# Reading the interface of a minibinder for a DUF4303 protein

A lone arginine stood out in the binding site of our target, a DUF4303 domain-containing protein. It sat on a strand, in a surface otherwise rich in acidic and nonpolar side chains. We began with a 64-residue minibinder modelled against that surface.

Target sequence: MKLEELDEGVKDALNKVLGTALGVAREQLEEQGVFLPFAIALEPKEGEDEPELRLIAVPPTDDPEDPEADIDTEAMASDLMQVLNQQGTHFLAIAIASDVLLQENDQDAIHIVAEHRVGAALAIVQPYTMPAEPGGEWVFEDPAAESAEALWANAL

Starting binder: LFRFPRGYESRGDRVKLTKKEALELLERMIERQIEKNGPDAVVELIYINKKGKVRLKRYFRRRR

Here is the predicted structure of the unmutated complex.
């Protein structure tokens, strides 16, 4: 009984952070052509039935000697996880979205890892195709689920 | 430590964005979310210095 009830609440929280992360990622792709790592967090609010969604991003590490240096996006995603570990221990769930290339097929995709504080984690991958010309149609394929490690939840 | 699965590469790195361009891109994302979600938006841009200390800069439109 409680396991099935917990699974429903866990699934709902994961779907909220996943759905929000996908929506933001697609919007950024359509408007900017690329997006950088960001997180969606589900935060409980005292005295309220509905938890609050937050968007969190971490700029590239400050290097005043070389502002024209290329970014290290994996380092940015790692910094984002560090922020979540330091500042986000009260969240119910998180999702981290990244703009990736699947090297096997040279396929652009949205990659999202979502975690719930109880230790459940999954990833989704949504392949997409950028239009050939500005103002053309973006194509987002059906998302596929993948296993993921609970990096944030396991550190709580 | 967060890492991409094997066989995945960041498109941001492939595009060769500079640190300046990346910051501008993040700021546009945040402004867009504040515009879209209005007073209920909770959006944070969190800065980390070279020593890993968190600095907080956020745009919050919940209150009027």
């Amino acid at each position: 009984m409680k396991l099935e009830e917990l699974d429903e609440g866990v699934k709902d929280a994961l779907n909220k952070v996943l759905g929000t992360a996908l929506g933001v990622a697609r919007e950024q792709l359509e408007e900017q052509g690329v997006f950088l790592p960001f997180a969606i967090a589900l935060e409980p609010k005292e005295g309220e039935d509905e938890p609050e969604l937050r968007l969190i991003a971490v700029p590239p590490t400050d290097d005043p000697e070389d502002p024209e240096a290329d970014i290290d996006t994996e380092a940015m995603a790692s910094d984002l996880m560090q922020v979540l570990n330091q500042q986000g221990t009260h969240f119910l769930a998180i999702a981290i979205a990244s703009d990736v290339l699947l090297q096997e097929n040279d396929q652009d995709a949205i990659h999202i890892v979502a975690e719930h504080r109880v230790g459940a984690a999954l990833a989704i991958v949504q392949p997409y195709t950028m239009p050939a010309e500005p103002g053309g149609e973006w194509v987002f394929e059906d998302p596929a689920a993948e296993s993921a490690e609970a990096l944030w939840a396991n550190a709580l | 430590l967060f890492r991409f699965p094997r066989g995945y590469e960041s498109r941001g790195d492939r595009v060769k964005l500079t640190k300046k361009e990346a910051l501008e891109l993040l700021e546009r994302m945040i402004e867009r979310q504040i515009e879209k979600n209005g007073p209920d938006a909770v959006v944070e841009l969190i800065y980390i210095n070279k020593k890993g200390k968190v600095r907080l800069k956020r745009y919050f439109r919940r209150r009027r």

Every structure and verdict here came from computed predictions, and none from a laboratory measurement. A script chose the replacements, all in the binder. Each mutant was built on the running best, initially the starting design, and its replacements were carried forward only if it did better.

## 1. R14->K + E44->G

The binder was altered by R14->K + E44->G, and its predicted grip stayed about the same. Position 14, in the first helix, lost a salt bridge to target D106. Position 44, in the second strand, lost its bridge to that arginine, R54, and its backbone hydrogen bonds to target L55 and A57. Apparently the interface could spare these links.

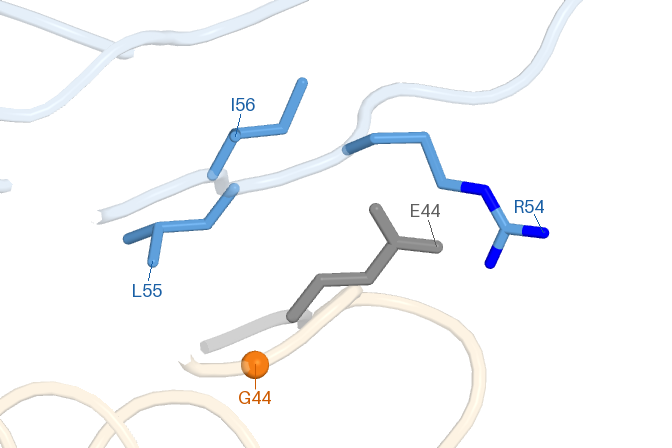
E44->G beside target R54, L55 and I56, with the old side chain gray, the new one orange and target residues blue. Only one of the repeated predictions is pictured each time, with dashes for its possible hydrogen bonds; a bond that most other predictions lack is treated as absent in the text.

## 2. D13->E + V42->P

When the binder took on D13->E + V42->P, its predicted engagement was preserved. The longer acid in the first helix dropped a hydrogen bond to target T73 and remained near the like-charged D72. In the second strand, proline kept valine's contacts with target E52 and R54 and its backbone bond to L55, presumably through the carbonyl.

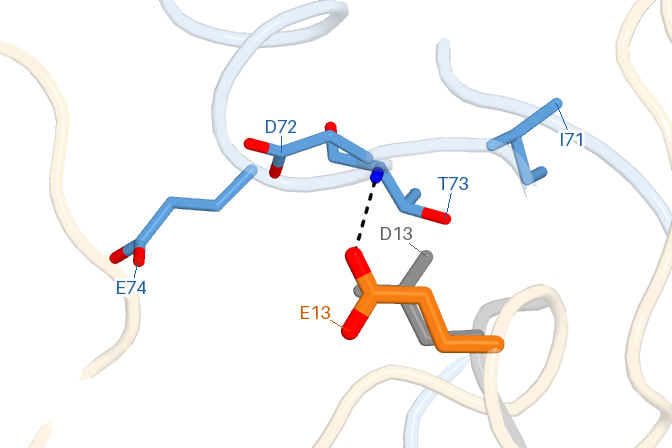
D13->E near target I71, D72, T73 and E74.

## 3. A22->L + K36->A

With A22->L + K36->A included, the binder was predicted to underperform the running best by a wide margin, and could not be placed reliably on the target. In the second helix, A22 had nestled against target P60 and I71, while K36 had paired with E27. Leucine may have been too bulky, or the salt bridge may have been missed.

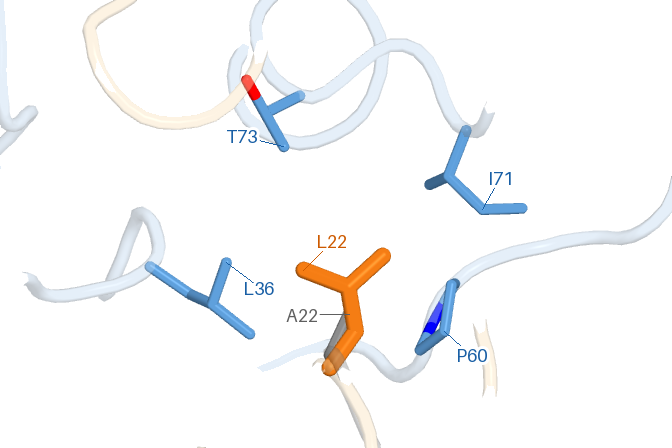
A22->L among target L36, P60, I71 and T73.

## 4. L26->A + R28->T

The replacements L26->A + R28->T loosened the modelled grip sharply. Both shortened side chains in the second helix. L26 had lain against target L36 and P59, whereas alanine only grazed P59, and threonine lost R28's hydrogen bond to target Q32. A hollow in the nonpolar contact was a plausible cause, though either replacement could have contributed.

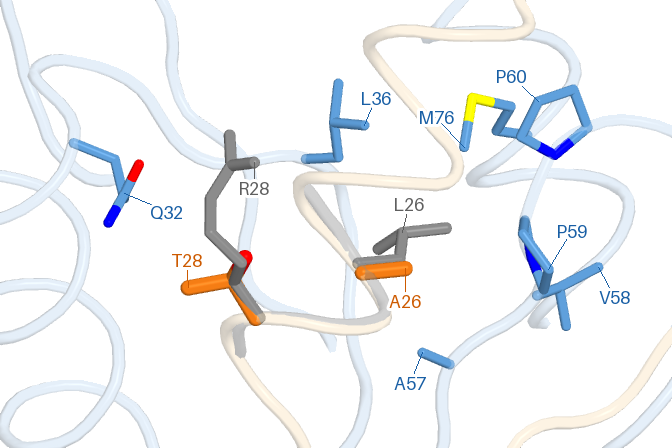
L26->A + R28->T near target Q32, L36, P59 and P60.

## 5. A22->G + K50->R

On taking up A22->G + K50->R, the binder engaged the target about as well in the prediction. Glycine gave up alanine's close fit against target P60 and I71, and the loop arginine lost lysine's salt bridge to target D63. Neither contact seemed essential. Position 22 perhaps accepted shrinking more readily than growth.

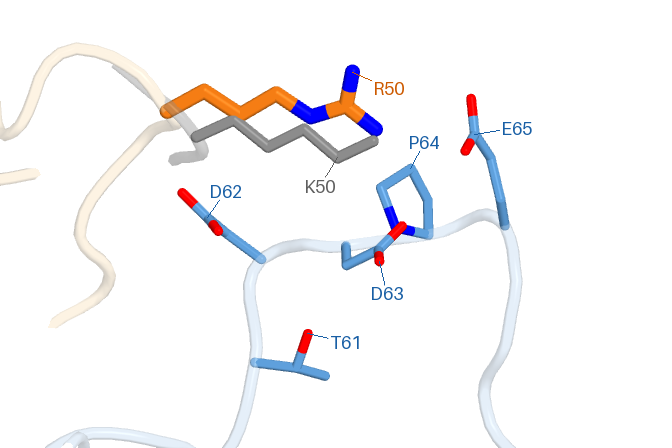
K50->R beside target D62, D63 and P64.

## 6. M29->S + I48->N

Carrying M29->S + I48->N, the binder was expected to fall far behind the running best, and its placement became uncertain. M29, in the second helix, had covered target V24, Q28 and F38. I48, in the second strand, had met target V58 and D79. Smaller, polar side chains probably covered these surfaces poorly, but we could not divide the blame.

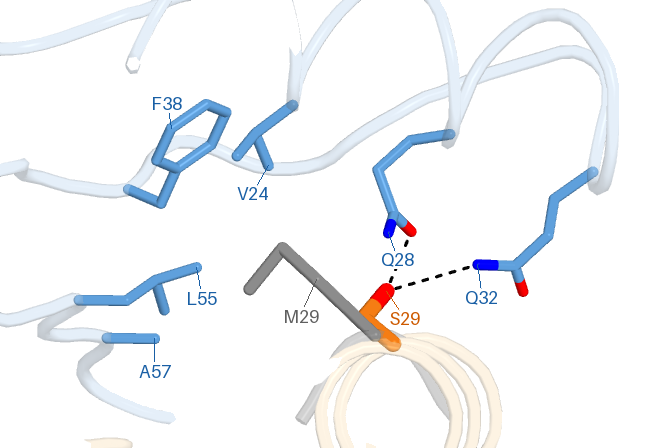
M29->S facing target V24, Q28, F38 and L55.

## 7. L1->V + K19->I

Altering the binder by L1->V + K19->I left its computed grip much as it was. The first residue scarcely met the target in either form. Early in the second helix, isoleucine lost lysine's hydrogen bond to the backbone of target T61, but rested against P60, T61, P67 and A69. That loop apparently accepted a nonpolar neighbor too.

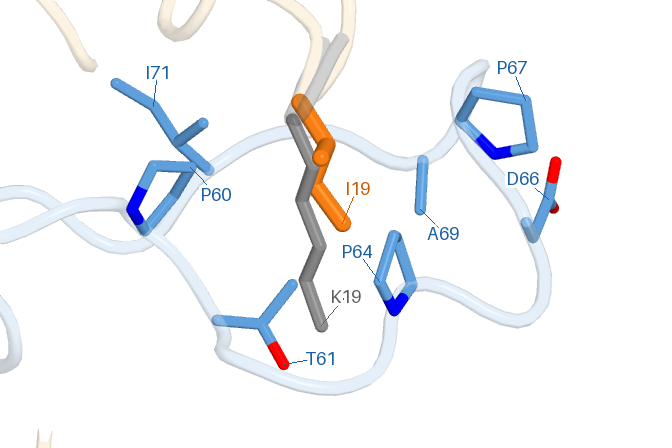
K19->I against target P60, T61, P67 and A69.

## 8. T18->S + V42->I

With T18->S + V42->I, engagement was predicted to hold steady. The loop serine let go of target E68. Isoleucine lost touch with target E52 but retained the R54 contact and the backbone bond to L55. As with proline, that bond may have mattered more than the side chain.

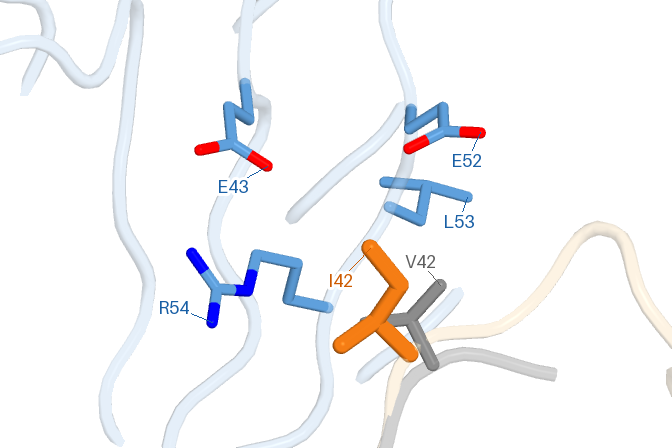
V42->I beside target E52, L53 and R54.

## 9. L25->I + E44->R

The mutant containing L25->I + E44->R was expected to track the running best closely. In the second helix, isoleucine kept leucine's contacts with target Q32 and L36. Arginine at 44 lost the salt bridge to target R54 and the backbone bonds to L55 and A57. Even reversing the charge here seemed tolerable.

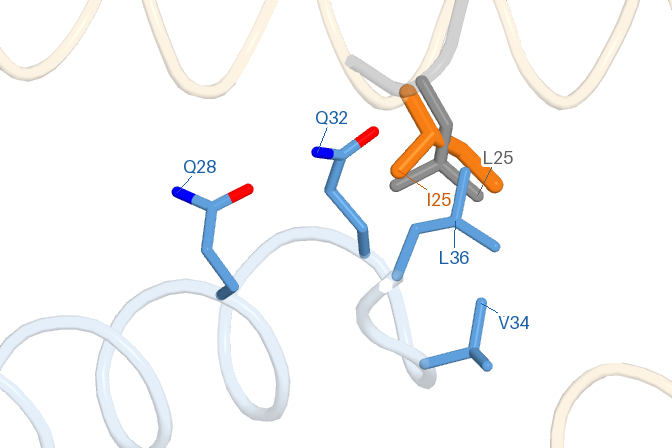
L25->I near target Q28, Q32, V34 and L36.

## 10. F2->L + Q33->L

The binder was changed by F2->L + Q33->L, which loosened its predicted grip. In the N-terminal loop, leucine met the same target residues as phenylalanine: A77, M81 and I96. In the second helix, leucine at 33 kept target L55 but lost V24 and the hydrogen bond to E27. That polar loss was a reasonable suspect, although the smaller residue at 2 might also have cost something.

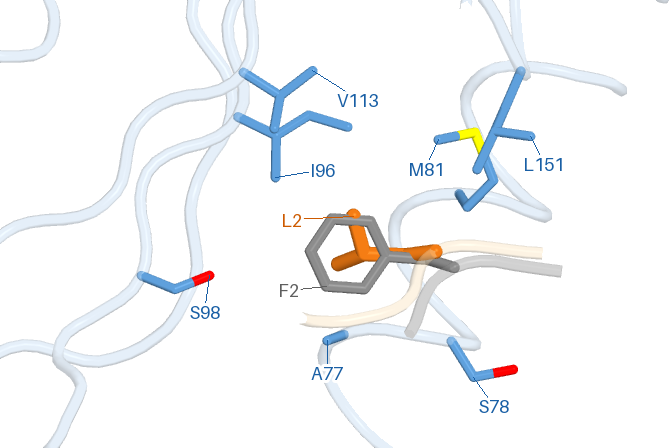
F2->L among target A77, M81 and I96.

## 11. R32->Y + Q33->K

Once the binder took on R32->Y + Q33->K, its modelled engagement was impaired. Tyrosine lay against target E27 and E31 but could not reproduce arginine's salt bridge to E31. Lysine made only glancing contacts and lost glutamine's bond to E27. Both mutants lacking Q33 had now slipped, hinting that glutamine suited this boundary between polar and nonpolar surface.

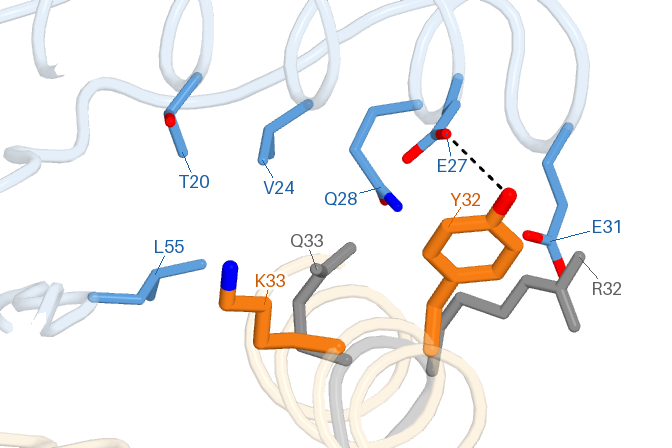
R32->Y + Q33->K near target V24, E27, E31 and L55.

## 12. E9->R + I48->P

With E9->R + I48->P present, predicted binding stayed close to the running best. In the first strand, arginine kept the backbone bond to target L101 and the contact with Q103, though it lost the hydrogen bond to Q103. Proline at 48 retained target V58 and released D79, so isoleucine itself seemed unnecessary there.

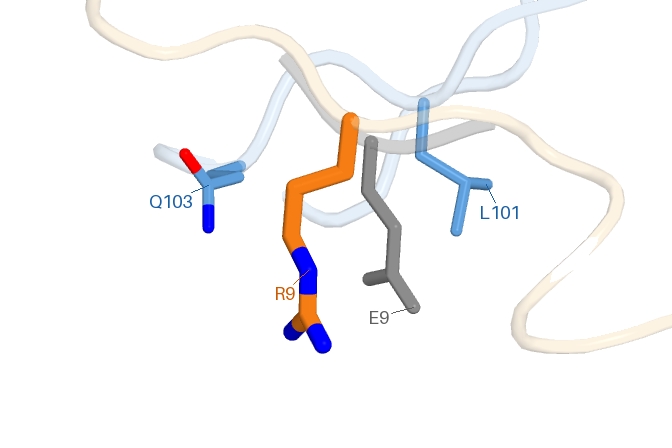
E9->R beside target L101 and Q103.

## 13. T18->I + L26->I

The replacements T18->I + L26->I kept the modelled grip about level. Isoleucine at 18 touched target A69 as well as E68. At 26, isoleucine lost target P59 but held L36, which alanine had failed to do. Reaching L36 might therefore have been the more important job.

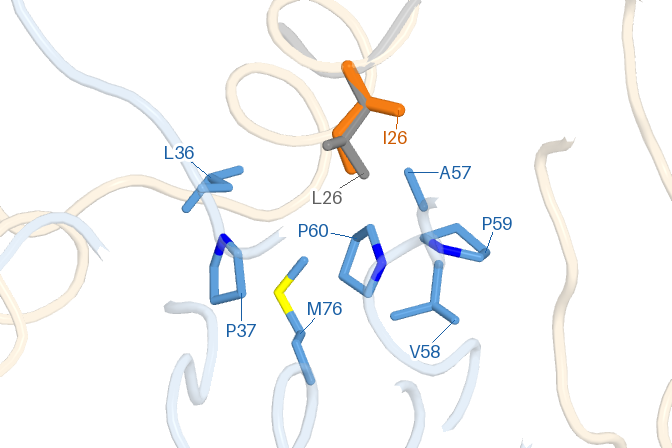
L26->I near target L36, P59 and P60.

## 14. R11->Y + E44->D

When the binder acquired R11->Y + E44->D, its predicted engagement weakened. R11, in the first helix, had formed salt bridges to target D99 and D108, and hydrogen bonds to Y128 and the G33 backbone. Tyrosine lost these, though it kept the backbone bond to D99. Aspartate preserved the contacts at the already tolerant position 44, making the missing arginine the likelier cause.

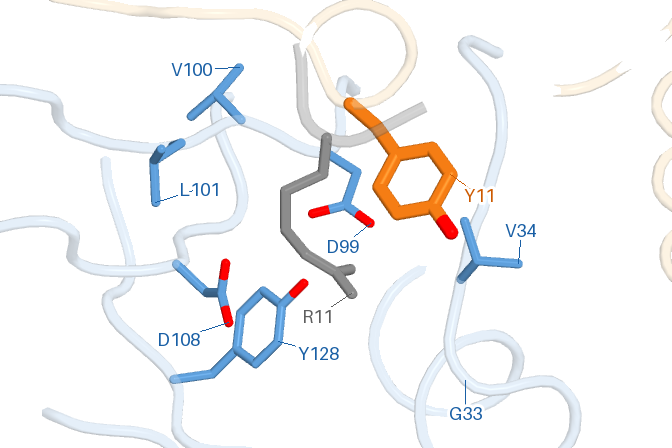
R11->Y among target G33, D99, D108 and Y128.

## 15. L17->K + V42->W

Bearing L17->K + V42->W, the binder was expected to underperform the running best. The loop lysine held target I71 but lost L36. Tryptophan still met target E52 and R54, but lacked the backbone bond to L55 that valine, proline and isoleucine had all made. Either a charge beside nonpolar surface or bulk at the strand edge could have been responsible.

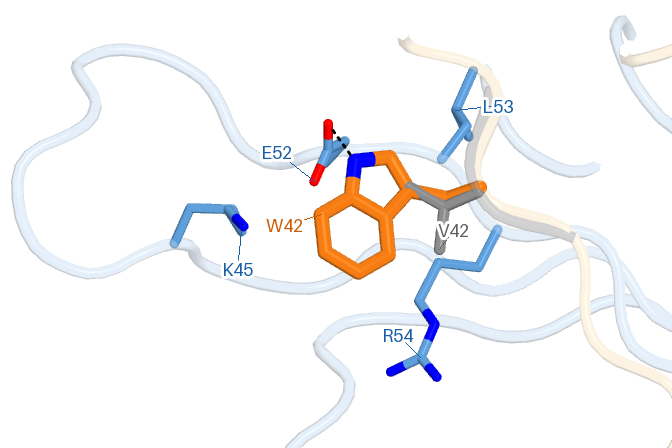
V42->W beside target E52, L53 and R54.

## 16. L23->A + R32->A

Trimming the second helix by L23->A + R32->A left the predicted grip essentially unchanged. Position 23 largely withdrew from target P59, and position 32 lost its salt bridge to E31. The bridge thus looked dispensable, strengthening the suspicion that Q33->K had hurt the earlier mutant containing R32->Y.

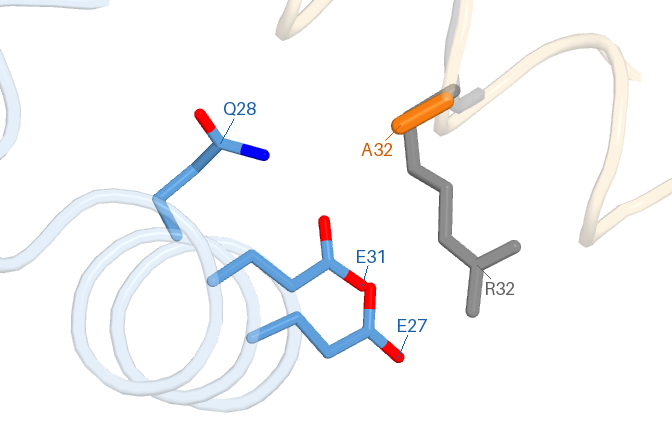
R32->A near target E27, Q28 and E31.

## 17. K16->G + L26->Q

With K16->G + L26->Q, the computed engagement was maintained. The loop glycine gave up most of the contact with target D70. Glutamine at 26 lost target P59, but still reached L36 and hydrogen-bonded to the V58 backbone. Taken with alanine and isoleucine, this suggested that sufficient size mattered more here than strictly nonpolar chemistry.

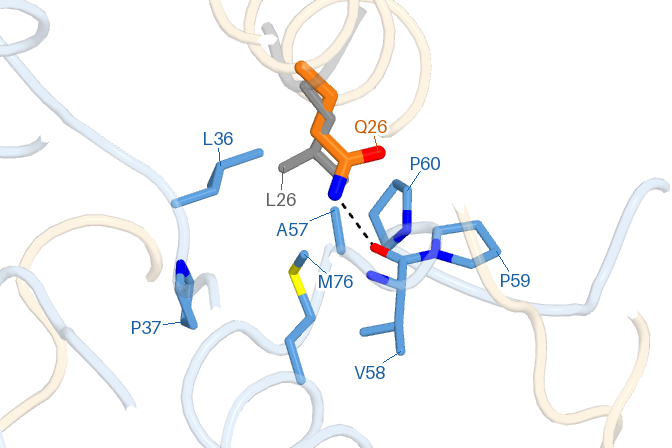
L26->Q near target L36, V58 and P59.

## 18. E9->R + A41->L

With E9->R + A41->L included, the binder was predicted to outbind the running best by a wide margin, and both replacements were carried forward. Arginine behaved as before at target L101 and Q103. A41, in the loop before the second strand, had made no lasting contact, whereas leucine lay across target L53, R54 and L55. This added nonpolar cover probably drove the gain, since E9->R had appeared in a neutral mutant, although neither replacement was tested alone.

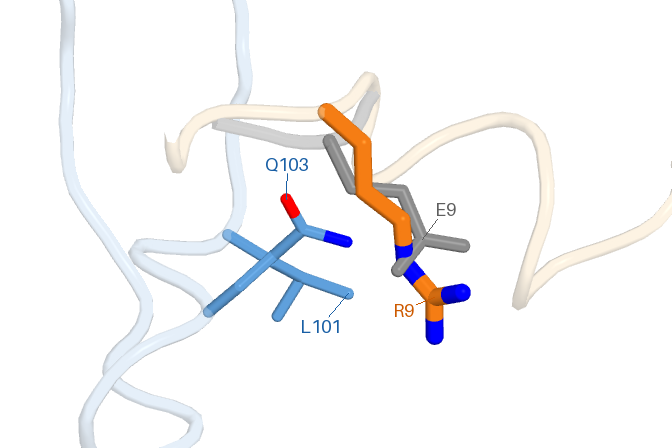
E9->R next to target L101 and Q103.

## 19. G12->A + V15->F

The new running best was altered by G12->A + V15->F, which tightened its predicted grip, and both replacements were kept. In the first helix, alanine lightly brushed target V34, F35 and L36, besides glycine's neighbors T73 and D99. Phenylalanine settled against V34, which valine had only skimmed. Better nonpolar cover, a steadier helix, or both could have helped.

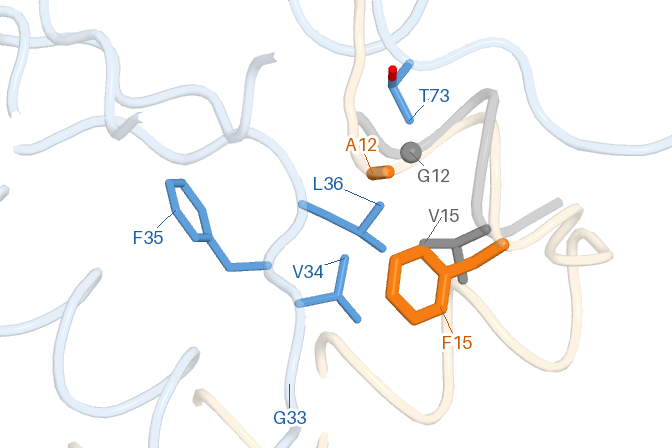
G12->A + V15->F near target V34, F35, L36 and T73.

## The final design and what the target favored

The best design overall carried E9->R + G12->A + V15->F + A41->L. It was predicted to bind far better than the start, with a confidently modelled interface.

Final binder: LFRFPRGYRSRADRFKLTKKEALELLERMIERQIEKNGPDLVVELIYINKKGKVRLKRYFRRRR

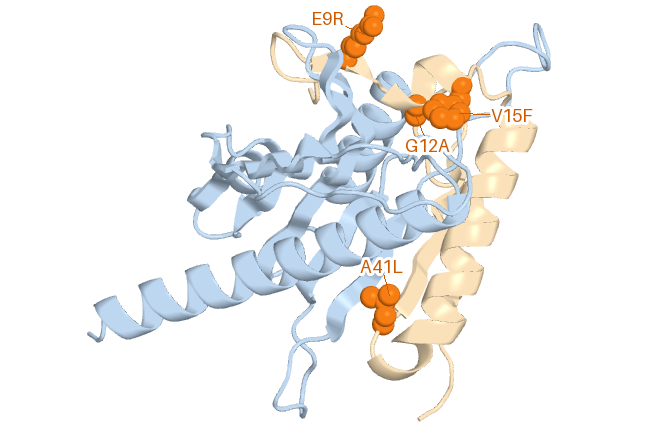
The final complex, with the target pale blue, the binder pale orange and side chains that differ from the start as orange spheres.

Because replacements came in pairs, the lessons for single positions remained inferences. The predictions favored large nonpolar side chains on the binder: leucine at 41 over target L53 to L55, phenylalanine at 15 against V34, and methionine at 29 over V24 and F38. They also favored a small residue at 22 and one at 26 big enough to reach target L36.

Among polar contacts, the predictions favored arginine at 11 for target D99 and D108, glutamine at 33 for E27, and a backbone bond from 42 to L55. Salt bridges from binder positions 14, 32, 44 and 50 appeared optional, including the one to the target's lone arginine.

They argued against bulk at 22 or 42, a charge at 17, alanine at 26, small polar residues at 29 and 48, and giving up R11 or Q33. Binder F2, R28 and K36 also seemed safer kept, since each was replaced only in a mutant predicted to bind less well.